Designing an antibody against Bacillus subtilis YktA

The surface we are looking at belongs to YktA, a UPF0223 family protein from Bacillus subtilis. It begins in a loop near the amino terminus and runs along the helix that follows, mixing hydrophobic side chains, charged groups and exposed backbone. Covering it is an antibody Fv, the paired variable domains of a heavy and a light chain.

Here is the target: MEYQYPMNEDWTTEEAVDVIAFFQQVELAYEKGADREELLKAYRRFKEIVPGKAEEKKLCGEFEEQSTYSPYRTVKQARESDHAKIKM

And here is the starting antibody: VH: EVQLVQSGAEVKKPGSSVKVSCKASGGNFRNELTSWVRQAPGQGLEWMGVILPIYDKINYAQKFQGRVTITADESTSTAYMELSSLRSEDTAVYYCARRVTPYDGLEPTTYWGQGTLVTVSS VL: NFMLTQPHSVSESPGKTVTISCTRSSGSIRKSYVQWYQQRPGSAPTTVIYDDTIRPSGVPDRFSGSIDSSSNSASLTISGLKTEDEADYYCQSYDSSRDTEVFGGGTKLTVL

Predicted complex (target, then binder):
Amino acid sequence: MEYQYPMNEDWTTEEAVDVIAFFQQVELAYEKGADREELLKAYRRFKEIVPGKAEEKKLCGEFEEQSTYSPYRTVKQARESDHAKIKM
Amino acid sequence: EVQLVQSGAEVKKPGSSVKVSCKASGGNFRNELTSWVRQAPGQGLEWMGVILPIYDKINYAQKFQGRVTITADESTSTAYMELSSLRSEDTAVYYCARRVTPYDGLEPTTYWGQGTLVTVSS
Amino acid sequence: NFMLTQPHSVSESPGKTVTISCTRSSGSIRKSYVQWYQQRPGSAPTTVIYDDTIRPSGVPDRFSGSIDSSSNSASLTISGLKTEDEADYYCQSYDSSRDTEVFGGGTKLTVL
Repeated sequence: MEYQYPMNEDWTTEEAVDVIAFFQQVELAYEKGADREELLKAYRRFKEIVPGKAEEKKLCGEFEEQSTYSPYRTVKQARESDHAKIKM
Repeated sequence: EVQLVQSGAEVKKPGSSVKVSCKASGGNFRNELTSWVRQAPGQGLEWMGVILPIYDKINYAQKFQGRVTITADESTSTAYMELSSLRSEDTAVYYCARRVTPYDGLEPTTYWGQGTLVTVSS
Repeated sequence: NFMLTQPHSVSESPGKTVTISCTRSSGSIRKSYVQWYQQRPGSAPTTVIYDDTIRPSGVPDRFSGSIDSSSNSASLTISGLKTEDEADYYCQSYDSSRDTEVFGGGTKLTVL
């Protein structure tokens, strides 16, 4: 079943795609496992686009509500893990 | 495997319109950018616009603003580019290009369709 | 907005090395990514470098990309030139302020 990724109409097309790419890394982490470096790279780019904590929490909450996957827990595990692959 | 297959060559009269299709396979069409780029005979690549289908998010090169319409159909994984009020200088090969996202082992690089020759002559 | 300037043509002998430049007219070359495309006569472009320096799978390791901040340029370097490398080469970047893709004018590489 497909769901929508969180969206901000003010993003450029490249910013929108890069936000989607971060949420896709969260999906990978829960489903097949994500490469740690790719996940952290996507998160760093996401934070460049969404630097404020309030908007980050809103977007990640919207994603988690629809997907059941937690971006917060995924990023936390990627930061704290020594493993090359992150599997939630 | 990522592939883009475009509709066939067209011959058009000045003042008419053309609509070129670009069917994507592989990757995640709705979540990825599809760009349209044209190339007049003996000339370089000229960017026309882009669509992100999931949001129907579209941007056009200023040169084509008002004459170009880019759309996407998620159910068929097909992007379309329509150029209206055709002139002889619109004779070109029209390409779609698709930048995939890094998902499930795919490299975040750009894949190109085979091109569609549009000839505008009286 | 900015332009990307490439030499119109370059040539070199088989087995030698050629470098094709791509100079950004305003703003830093590092502000956005650079991609490189190869286009053989009669064919669609194919990507030979993305994200400044990364070769897609299947592209020979004799192709390399680089960025030089001091000259505000990107470069495509092809070592061990082969006759099949004879093609047009385009650099491409992105203007985030206008949400547009920007292409260089293209460089015709002749292998003599």

Every structure and binding outcome we discuss is a computational estimate, and none has been measured. Residues are numbered sequentially along each chain, not by an antibody convention.

At the outset, the heavy chain lies across both loop and helix, while the light chain gathers mostly around target Thr12, Thr13 and Glu14. Each design is made from, and compared with, the best one so far, which we call the parent sequence.

We begin with light Tyr94→His, in CDR-L3, and predicted binding is essentially unchanged. The tyrosine rests against target Glu14 and hydrogen-bonds to target Thr12. Histidine keeps the packing but gives up the bond, and light Tyr33 loses its own bond to target Glu14. Neither bond appears essential here. The parent sequence stays as it is.

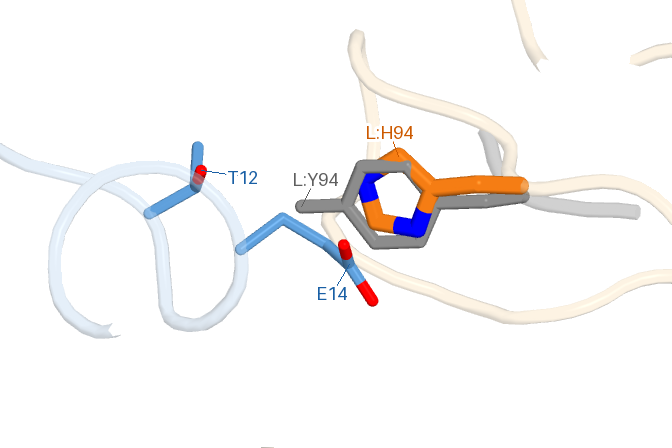
Light Tyr94→His beside target Thr12 and Glu14, with the old side chain in gray, the new one in orange and target residues in blue. Only one of the repeated predictions is pictured each time, with dashes for its possible hydrogen bonds; the text goes by what most predictions agree on, which may be fewer bonds.

In the same loop, light Asp99→His reduces predicted binding. Aspartate fits against target Thr12 and Thr13, hydrogen-bonding to both the backbone and the side chain of the latter. Histidine touches only target Thr12. A compact carboxylate probably suits this spot because the start of a helix exposes backbone NH groups that need an acceptor. We keep the aspartate.

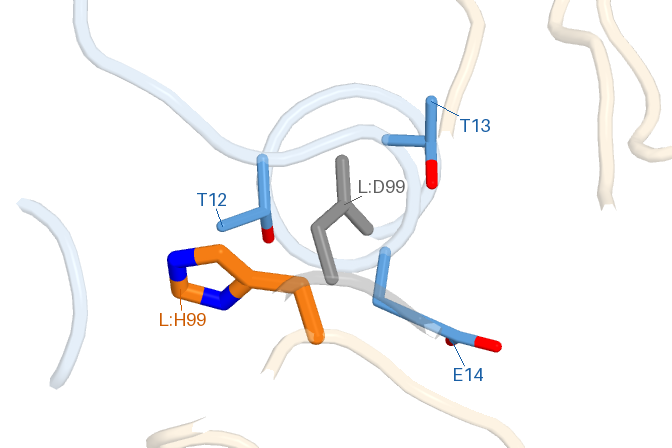
Light Asp99→His with target Thr12, Thr13 and Glu14.

Over in CDR-H1, the design with heavy Asn31→Leu is predicted to bind more tightly. Asparagine lies against target Tyr5 and Ile20, and leucine keeps those neighbors while also reaching target Gln24. The likely advantage is that a nonpolar side chain covers this largely hydrophobic patch without the cost of stripping water from an amide. Leucine enters the parent sequence.

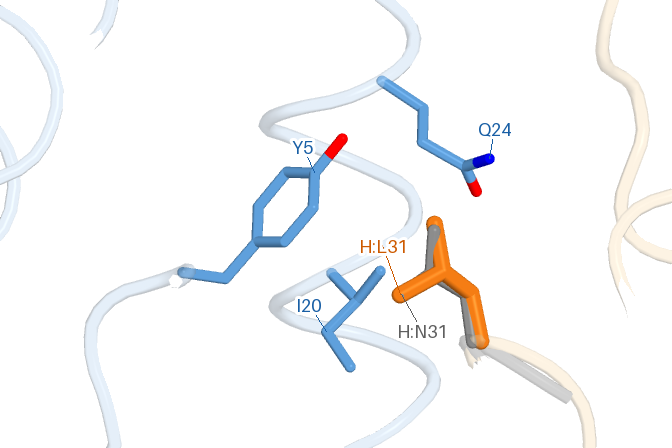
Heavy Asn31→Leu among target Tyr5, Ile20 and Gln24.

On this new background, light Tyr94→His comes up again, and computed binding holds about level. As before, histidine stays against target Glu14 and lacks the bond to target Thr12. Elsewhere, heavy Arg99 gains a salt bridge to target Asp18, with no evident net benefit. The replacement is not kept.

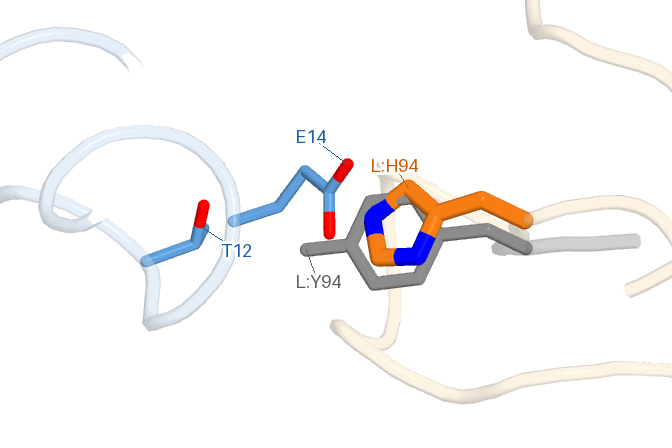
Light Tyr94→His next to target Thr12 and Glu14.

Heavy Asp104→Glu, in CDR-H3, leaves predicted binding much the same. Either acid forms a salt bridge with target Lys32, and the longer glutamate also leans against that lysine. The charge pair seems to tolerate either length, and the parent sequence retains aspartate.

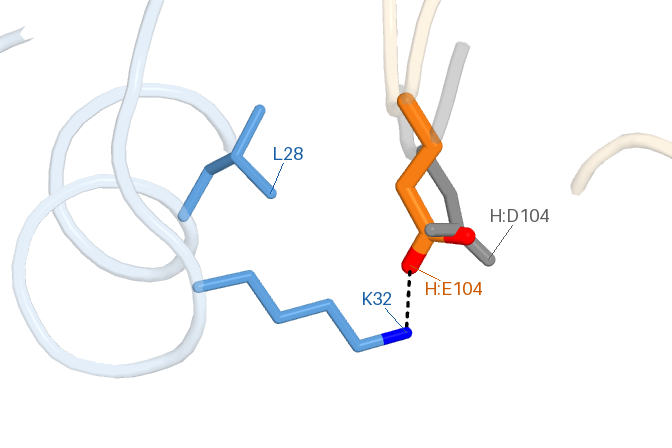
Heavy Asp104→Glu near target Leu28 and Lys32.

Now consider heavy Tyr55→Ile, in CDR-H2. Computed binding hardly moves. Tyrosine hydrogen-bonds to the backbone of target Tyr5 and Pro6 and touches target Met7, whereas isoleucine keeps only the methionine contact. This suggests that the hydroxyl's bonds bring little net gain, as can happen when water would serve equally well. Isoleucine is not adopted.

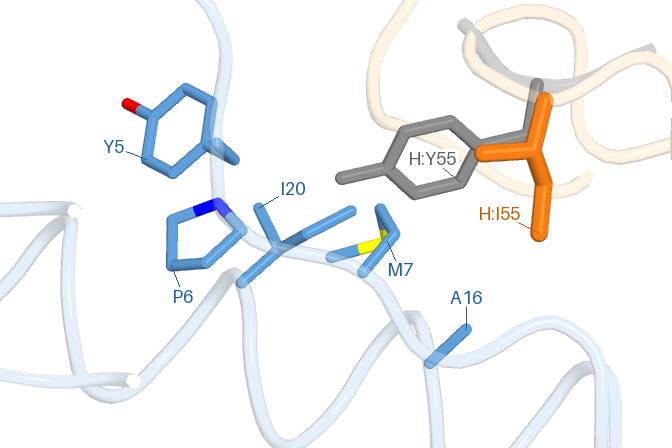
Heavy Tyr55→Ile with target Tyr5, Pro6, Met7, Ala16 and Ile20.

The next design combines heavy Arg30→Asn, Leu31→Trp and Ile54→Met with light Asp51→Met, and predicted binding is reduced. Salt bridges vanish between heavy position 30 and target Glu2, and between light position 51 and target Lys41. Tryptophan keeps target Tyr5 and Ile20 but exchanges Gln24 for Gln4, while heavy Met54 leaves target Tyr5 and merely grazes Gln4. The antibody also settles differently on the surface. Lost charge pairs and added bulk could both contribute, and none of these replacements is kept.

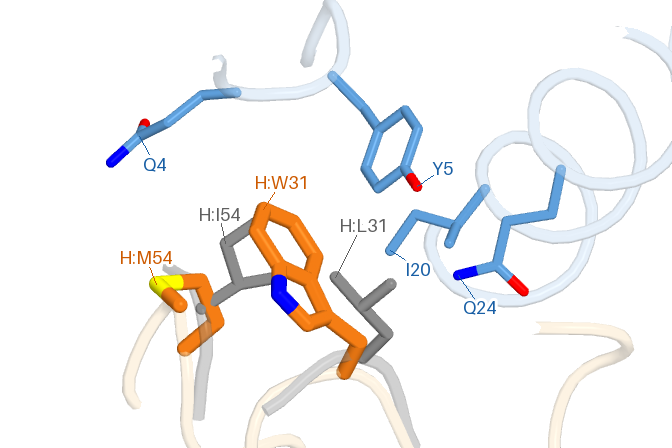
Heavy Leu31→Trp and Ile54→Met with target Gln4, Tyr5, Ile20 and Gln24.

With heavy Tyr55→Phe, predicted binding is slightly improved. Removing the hydroxyl removes the bonds to the target backbone, but the ring now nestles against target Tyr5 and Ile20 as well as Met7. Since isoleucine roughly matches tyrosine, a reasonable reading is that those bonds are dispensable and broader nonpolar contact adds a little. Phenylalanine joins the parent sequence.

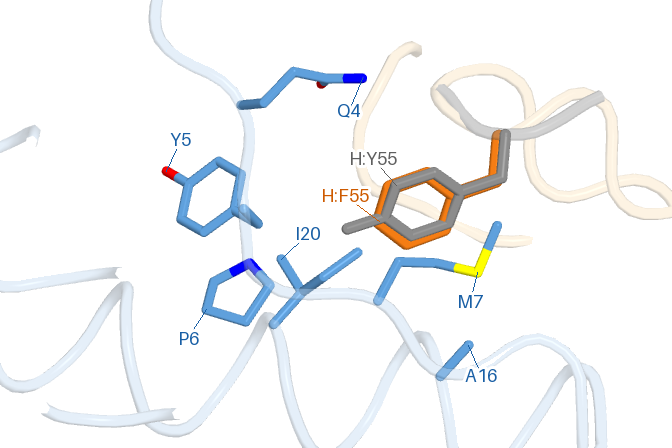
Heavy Tyr55→Phe with target residues including Tyr5, Met7 and Ile20.

Back in CDR-L3, light Tyr94→Lys sends computed binding down. Lysine forms a salt bridge with target Glu14 and loses the bond to target Thr12. Histidine loses that bond without penalty, so the cause probably lies elsewhere. Confining a charge may be costly here, and heavy Arg99 also loses its salt bridge to target Asp18 while heavy Phe55 leaves target Tyr5. A new charge pair is no guarantee of progress, and we set this design aside.

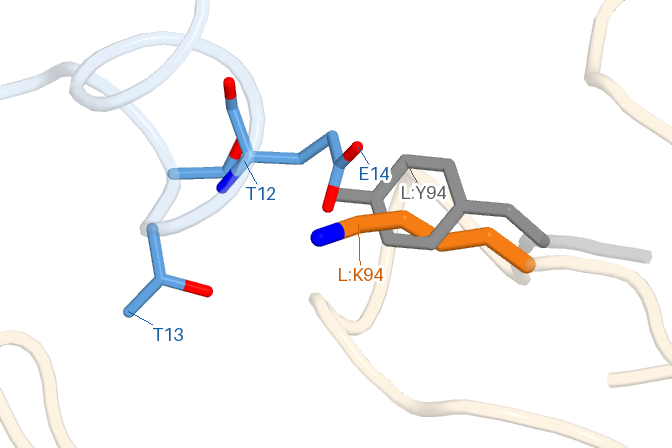
Light Tyr94→Lys beside target Thr12, Thr13 and Glu14.

Heavy Asn28→His and Asp104→Gln arrive together with light Tyr94→Asn and Asp99→Thr. This design is predicted to bind far more weakly. It cannot be placed reliably on the target, so its new contacts are unknown. In the parent sequence, heavy Asp104 pairs with target Lys32, and the light residues bond to target Thr12 and Thr13. Disturbing both ends of the helix at once may be too much. The parent sequence stands.

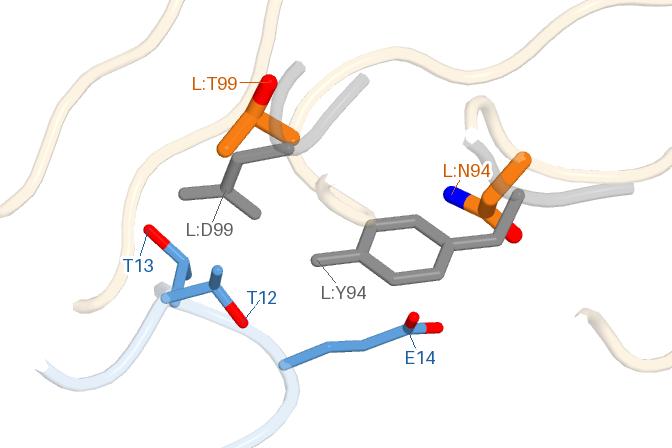
Light Asp99→Thr and Tyr94→Asn with target Thr12, Thr13 and Glu14.

Next come light Tyr33→Pro, Tyr94→His, Ser97→Lys and Glu101→Tyr. This design is predicted to bind far more tightly. Light Glu101 holds a negative charge close to target Glu14, whereas the tyrosine replacing it packs against that glutamate and hydrogen-bonds to it. Light Pro33 gives up the old tyrosine's contacts with target Glu14, light His94 remains against it, and light position 97 has no lasting contact before or after.

Exchanging repulsion for a hydrogen bond is an appealing explanation, especially as the histidine alone makes little difference on earlier backgrounds. Still, no design isolates that exchange, so the credit belongs to the group. All four replacements pass into the parent sequence.

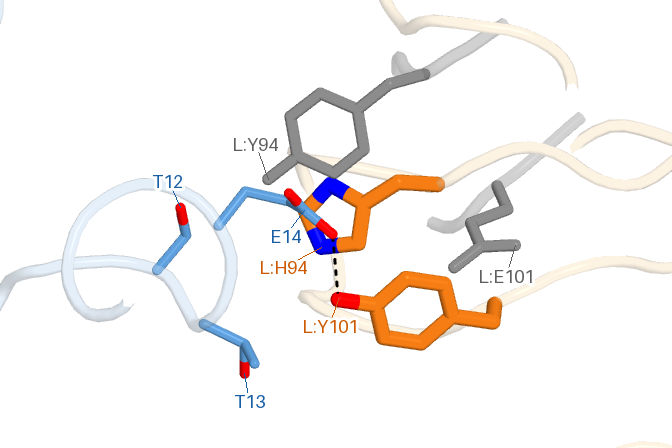
Light Tyr94→His and Glu101→Tyr with target Thr12, Thr13 and Glu14.

After heavy Ile58→Thr, in CDR-H2, predicted binding is about unchanged. Neither side chain engages the target consistently, which fits a position with little direct part in the interface. Isoleucine stays.

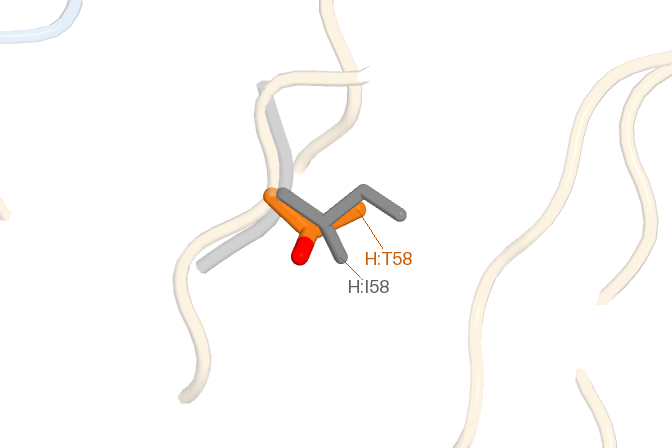
Heavy Ile58→Thr, with no target residue near enough to be drawn.

Now take heavy Asn28→Ser, Leu31→Asn and Phe55→Tyr with light Tyr101→Gly. Computed binding goes down. Heavy Ser28 only brushes target Gln24, and heavy Asn31 keeps target Ile20 but loses Tyr5 and Gln24. Heavy Tyr55 recovers its backbone bonds while covering less of the hydrophobic patch, and the glycine offers nothing to target Glu14. The result agrees with the earlier single replacements at heavy 31 and 55, though we cannot apportion the loss. Nothing is carried forward.

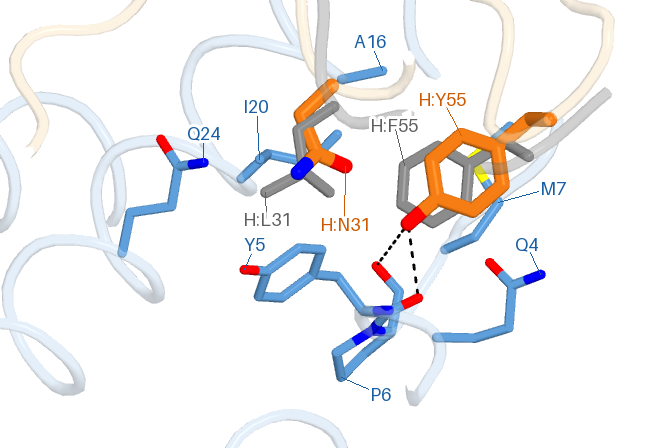
Heavy Phe55→Tyr and Leu31→Asn with target residues including Tyr5, Pro6, Met7, Ile20 and Gln24.

When heavy Phe55→Ile, Ile58→Thr and Tyr103→Pro accompany light Tyr101→Arg, predicted binding is greatly reduced. In the parent sequence, heavy Phe55 now spans target Tyr5, Pro6, Met7, Ala16 and Ile20, of which isoleucine reaches only Met7. Proline loses the tyrosine's bond to target Glu31 and scarcely meets target Leu28, while heavy Thr58 remains out of contact. Light Arg101 does form a salt bridge with target Glu14, but the antibody shifts position. Thinner packing in separate loops plausibly contributes, and the design is dropped.

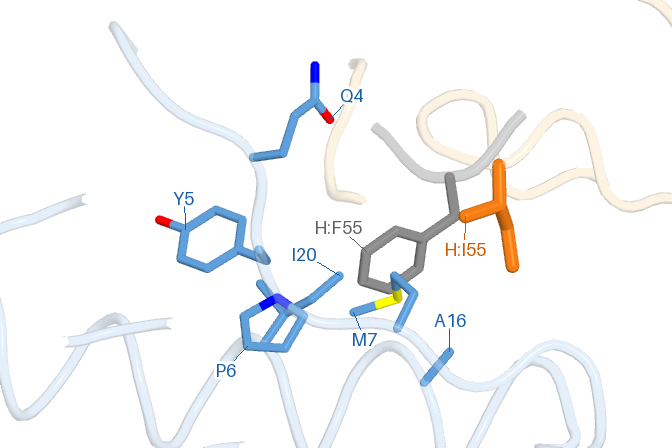
Heavy Phe55→Ile with target Gln4, Tyr5, Pro6, Met7, Ala16 and Ile20.

Another design carries heavy Val50→Glu, Phe55→Trp and Arg99→Ile with light Asp99→Ser, and computed binding falls steeply. No trustworthy arrangement of the complex emerges, so we can reason only from the old contacts. The replacements remove the arginine that pairs with target Glu14 and the aspartate that bonds to target Thr13, and they enlarge the ring on the hydrophobic patch. Any of these could matter, as could the new acid. We stay with the parent sequence.

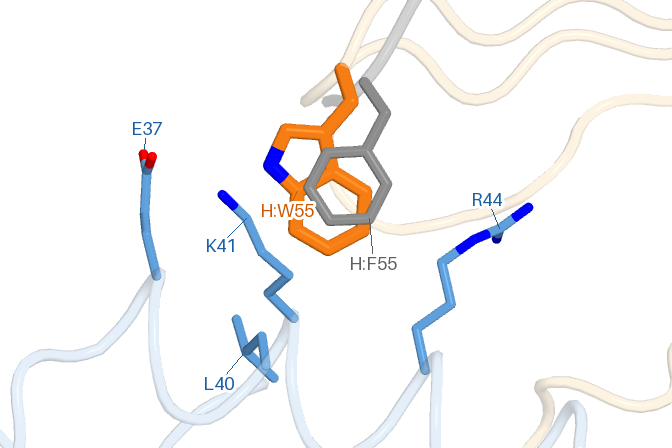
Heavy Phe55→Trp, with the old binder laid onto the new pose, near target Glu37, Leu40, Lys41 and Arg44.

With heavy Lys57→Arg, in CDR-H2, the antibody is predicted to bind much more weakly. Both side chains hydrogen-bond to the backbone of target Trp11, but lysine lies along target Thr12 and Thr13, while arginine lies against target Met7. Nearby, heavy Phe55 loses target Pro6 and Ala16. Because the charge is the same, shape is the likely issue, with the broad guanidinium group perhaps disturbing its neighbor's fit. Lysine is retained.

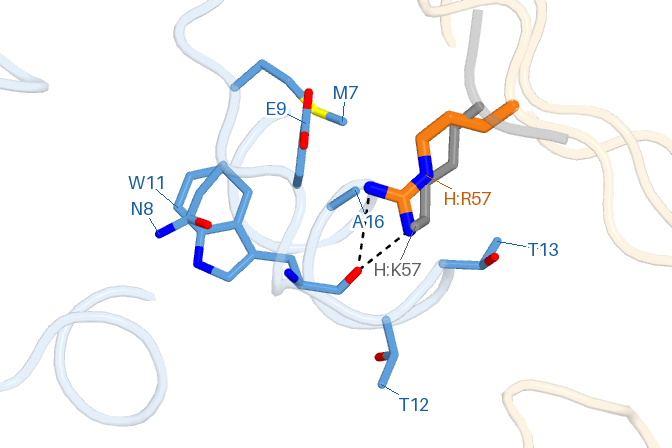
Heavy Lys57→Arg with target residues including Met7, Trp11, Thr12 and Thr13.

Heavy Leu31→Asn and Thr110→Ile, together with light Ser32→Asn and His94→Tyr, lower predicted binding by a large margin. Heavy Asn31 loses target Tyr5, although light Tyr94 regains its bond to target Thr12. The other replaced positions have no stable contact either way. Farther off, heavy Arg30 and Tyr103 lose hydrogen bonds to the target. Losing leucine probably contributes, but the contacts do not fully explain so large a drop. The parent sequence is kept.

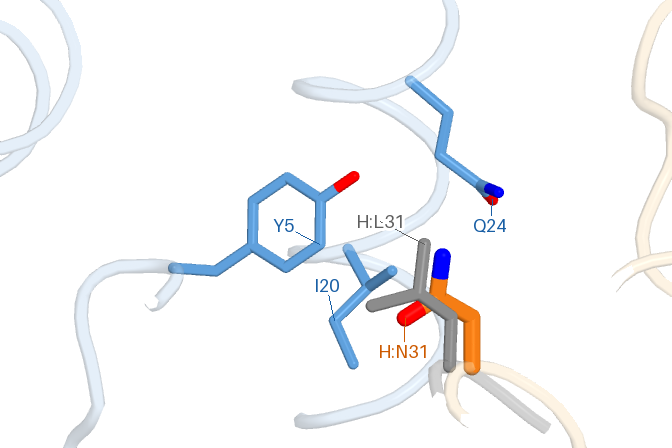
Heavy Leu31→Asn among target Tyr5, Ile20 and Gln24.

For heavy Asn28→Ser and Glu107→Pro with light Asp52→Asn and Tyr101→Gly, computed binding goes down. Of the replaced residues, only light Tyr101 consistently touches the target, and glycine forfeits its packing and hydrogen bond with target Glu14. Heavy Leu31 also slips away from target Gln24. This supports a role for the tyrosine, although a proline in CDR-H3 could act indirectly through loop shape. These replacements are left behind.

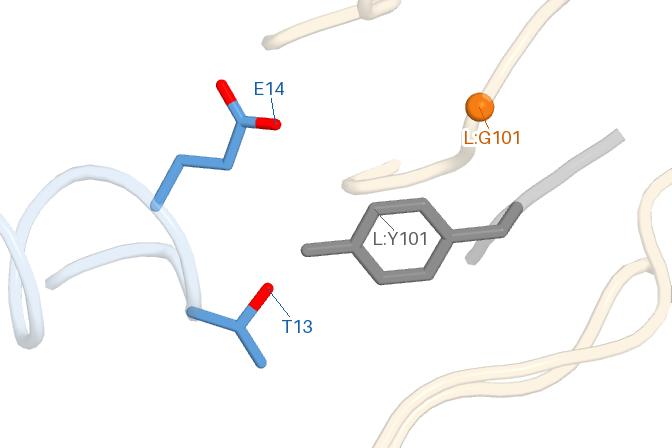
Light Tyr101→Gly beside target Thr13 and Glu14.

The best design overall, then, carries heavy Asn31→Leu and Tyr55→Phe with light Tyr33→Pro, Tyr94→His, Ser97→Lys and Glu101→Tyr. It is predicted to bind far more tightly than the starting antibody, and its interface is modelled with confidence.

Its sequence is: VH: EVQLVQSGAEVKKPGSSVKVSCKASGGNFRLELTSWVRQAPGQGLEWMGVILPIFDKINYAQKFQGRVTITADESTSTAYMELSSLRSEDTAVYYCARRVTPYDGLEPTTYWGQGTLVTVSS VL: NFMLTQPHSVSESPGKTVTISCTRSSGSIRKSPVQWYQQRPGSAPTTVIYDDTIRPSGVPDRFSGSIDSSSNSASLTISGLKTEDEADYYCQSHDSKRDTYVFGGGTKLTVL

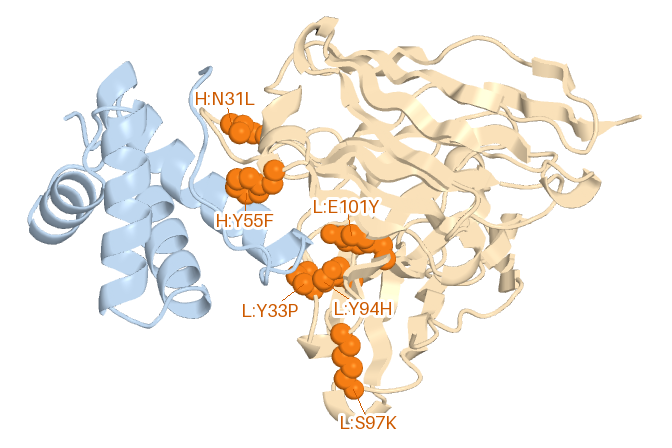
The whole final complex, with the target in pale blue, the binder in pale orange and side chains that differ from the start as orange spheres.

So what does this target want from a binder? Over the patch around target Tyr5, Met7 and Ile20, the predictions favor nonpolar side chains: leucine at heavy 31 and, by a small margin, phenylalanine at heavy 55. Where the loop meets the helix, they favor closely fitted polar contacts, with lysine at heavy 57 reaching the backbone of target Trp11 and aspartate at light 99 bonding to target Thr13.

Around target Glu14, the favored arrangement has arginine at heavy 99, histidine at light 94 and a neutral hydrogen-bonding tyrosine at light 101, though that preference rests on grouped replacements. Farther along the helix, it keeps heavy Tyr103 against target Leu28 and Glu31, and an acid at heavy 104, where either length serves, opposite target Lys32.

The predictions argue against arginine at heavy 57, histidine at light 99, lysine at light 94 and a return to asparagine at heavy 31. More tentatively, they discourage an acid or a glycine at light 101, and giving up several established contacts at once. On this surface, they favor a side chain whose shape fits as well as its charge.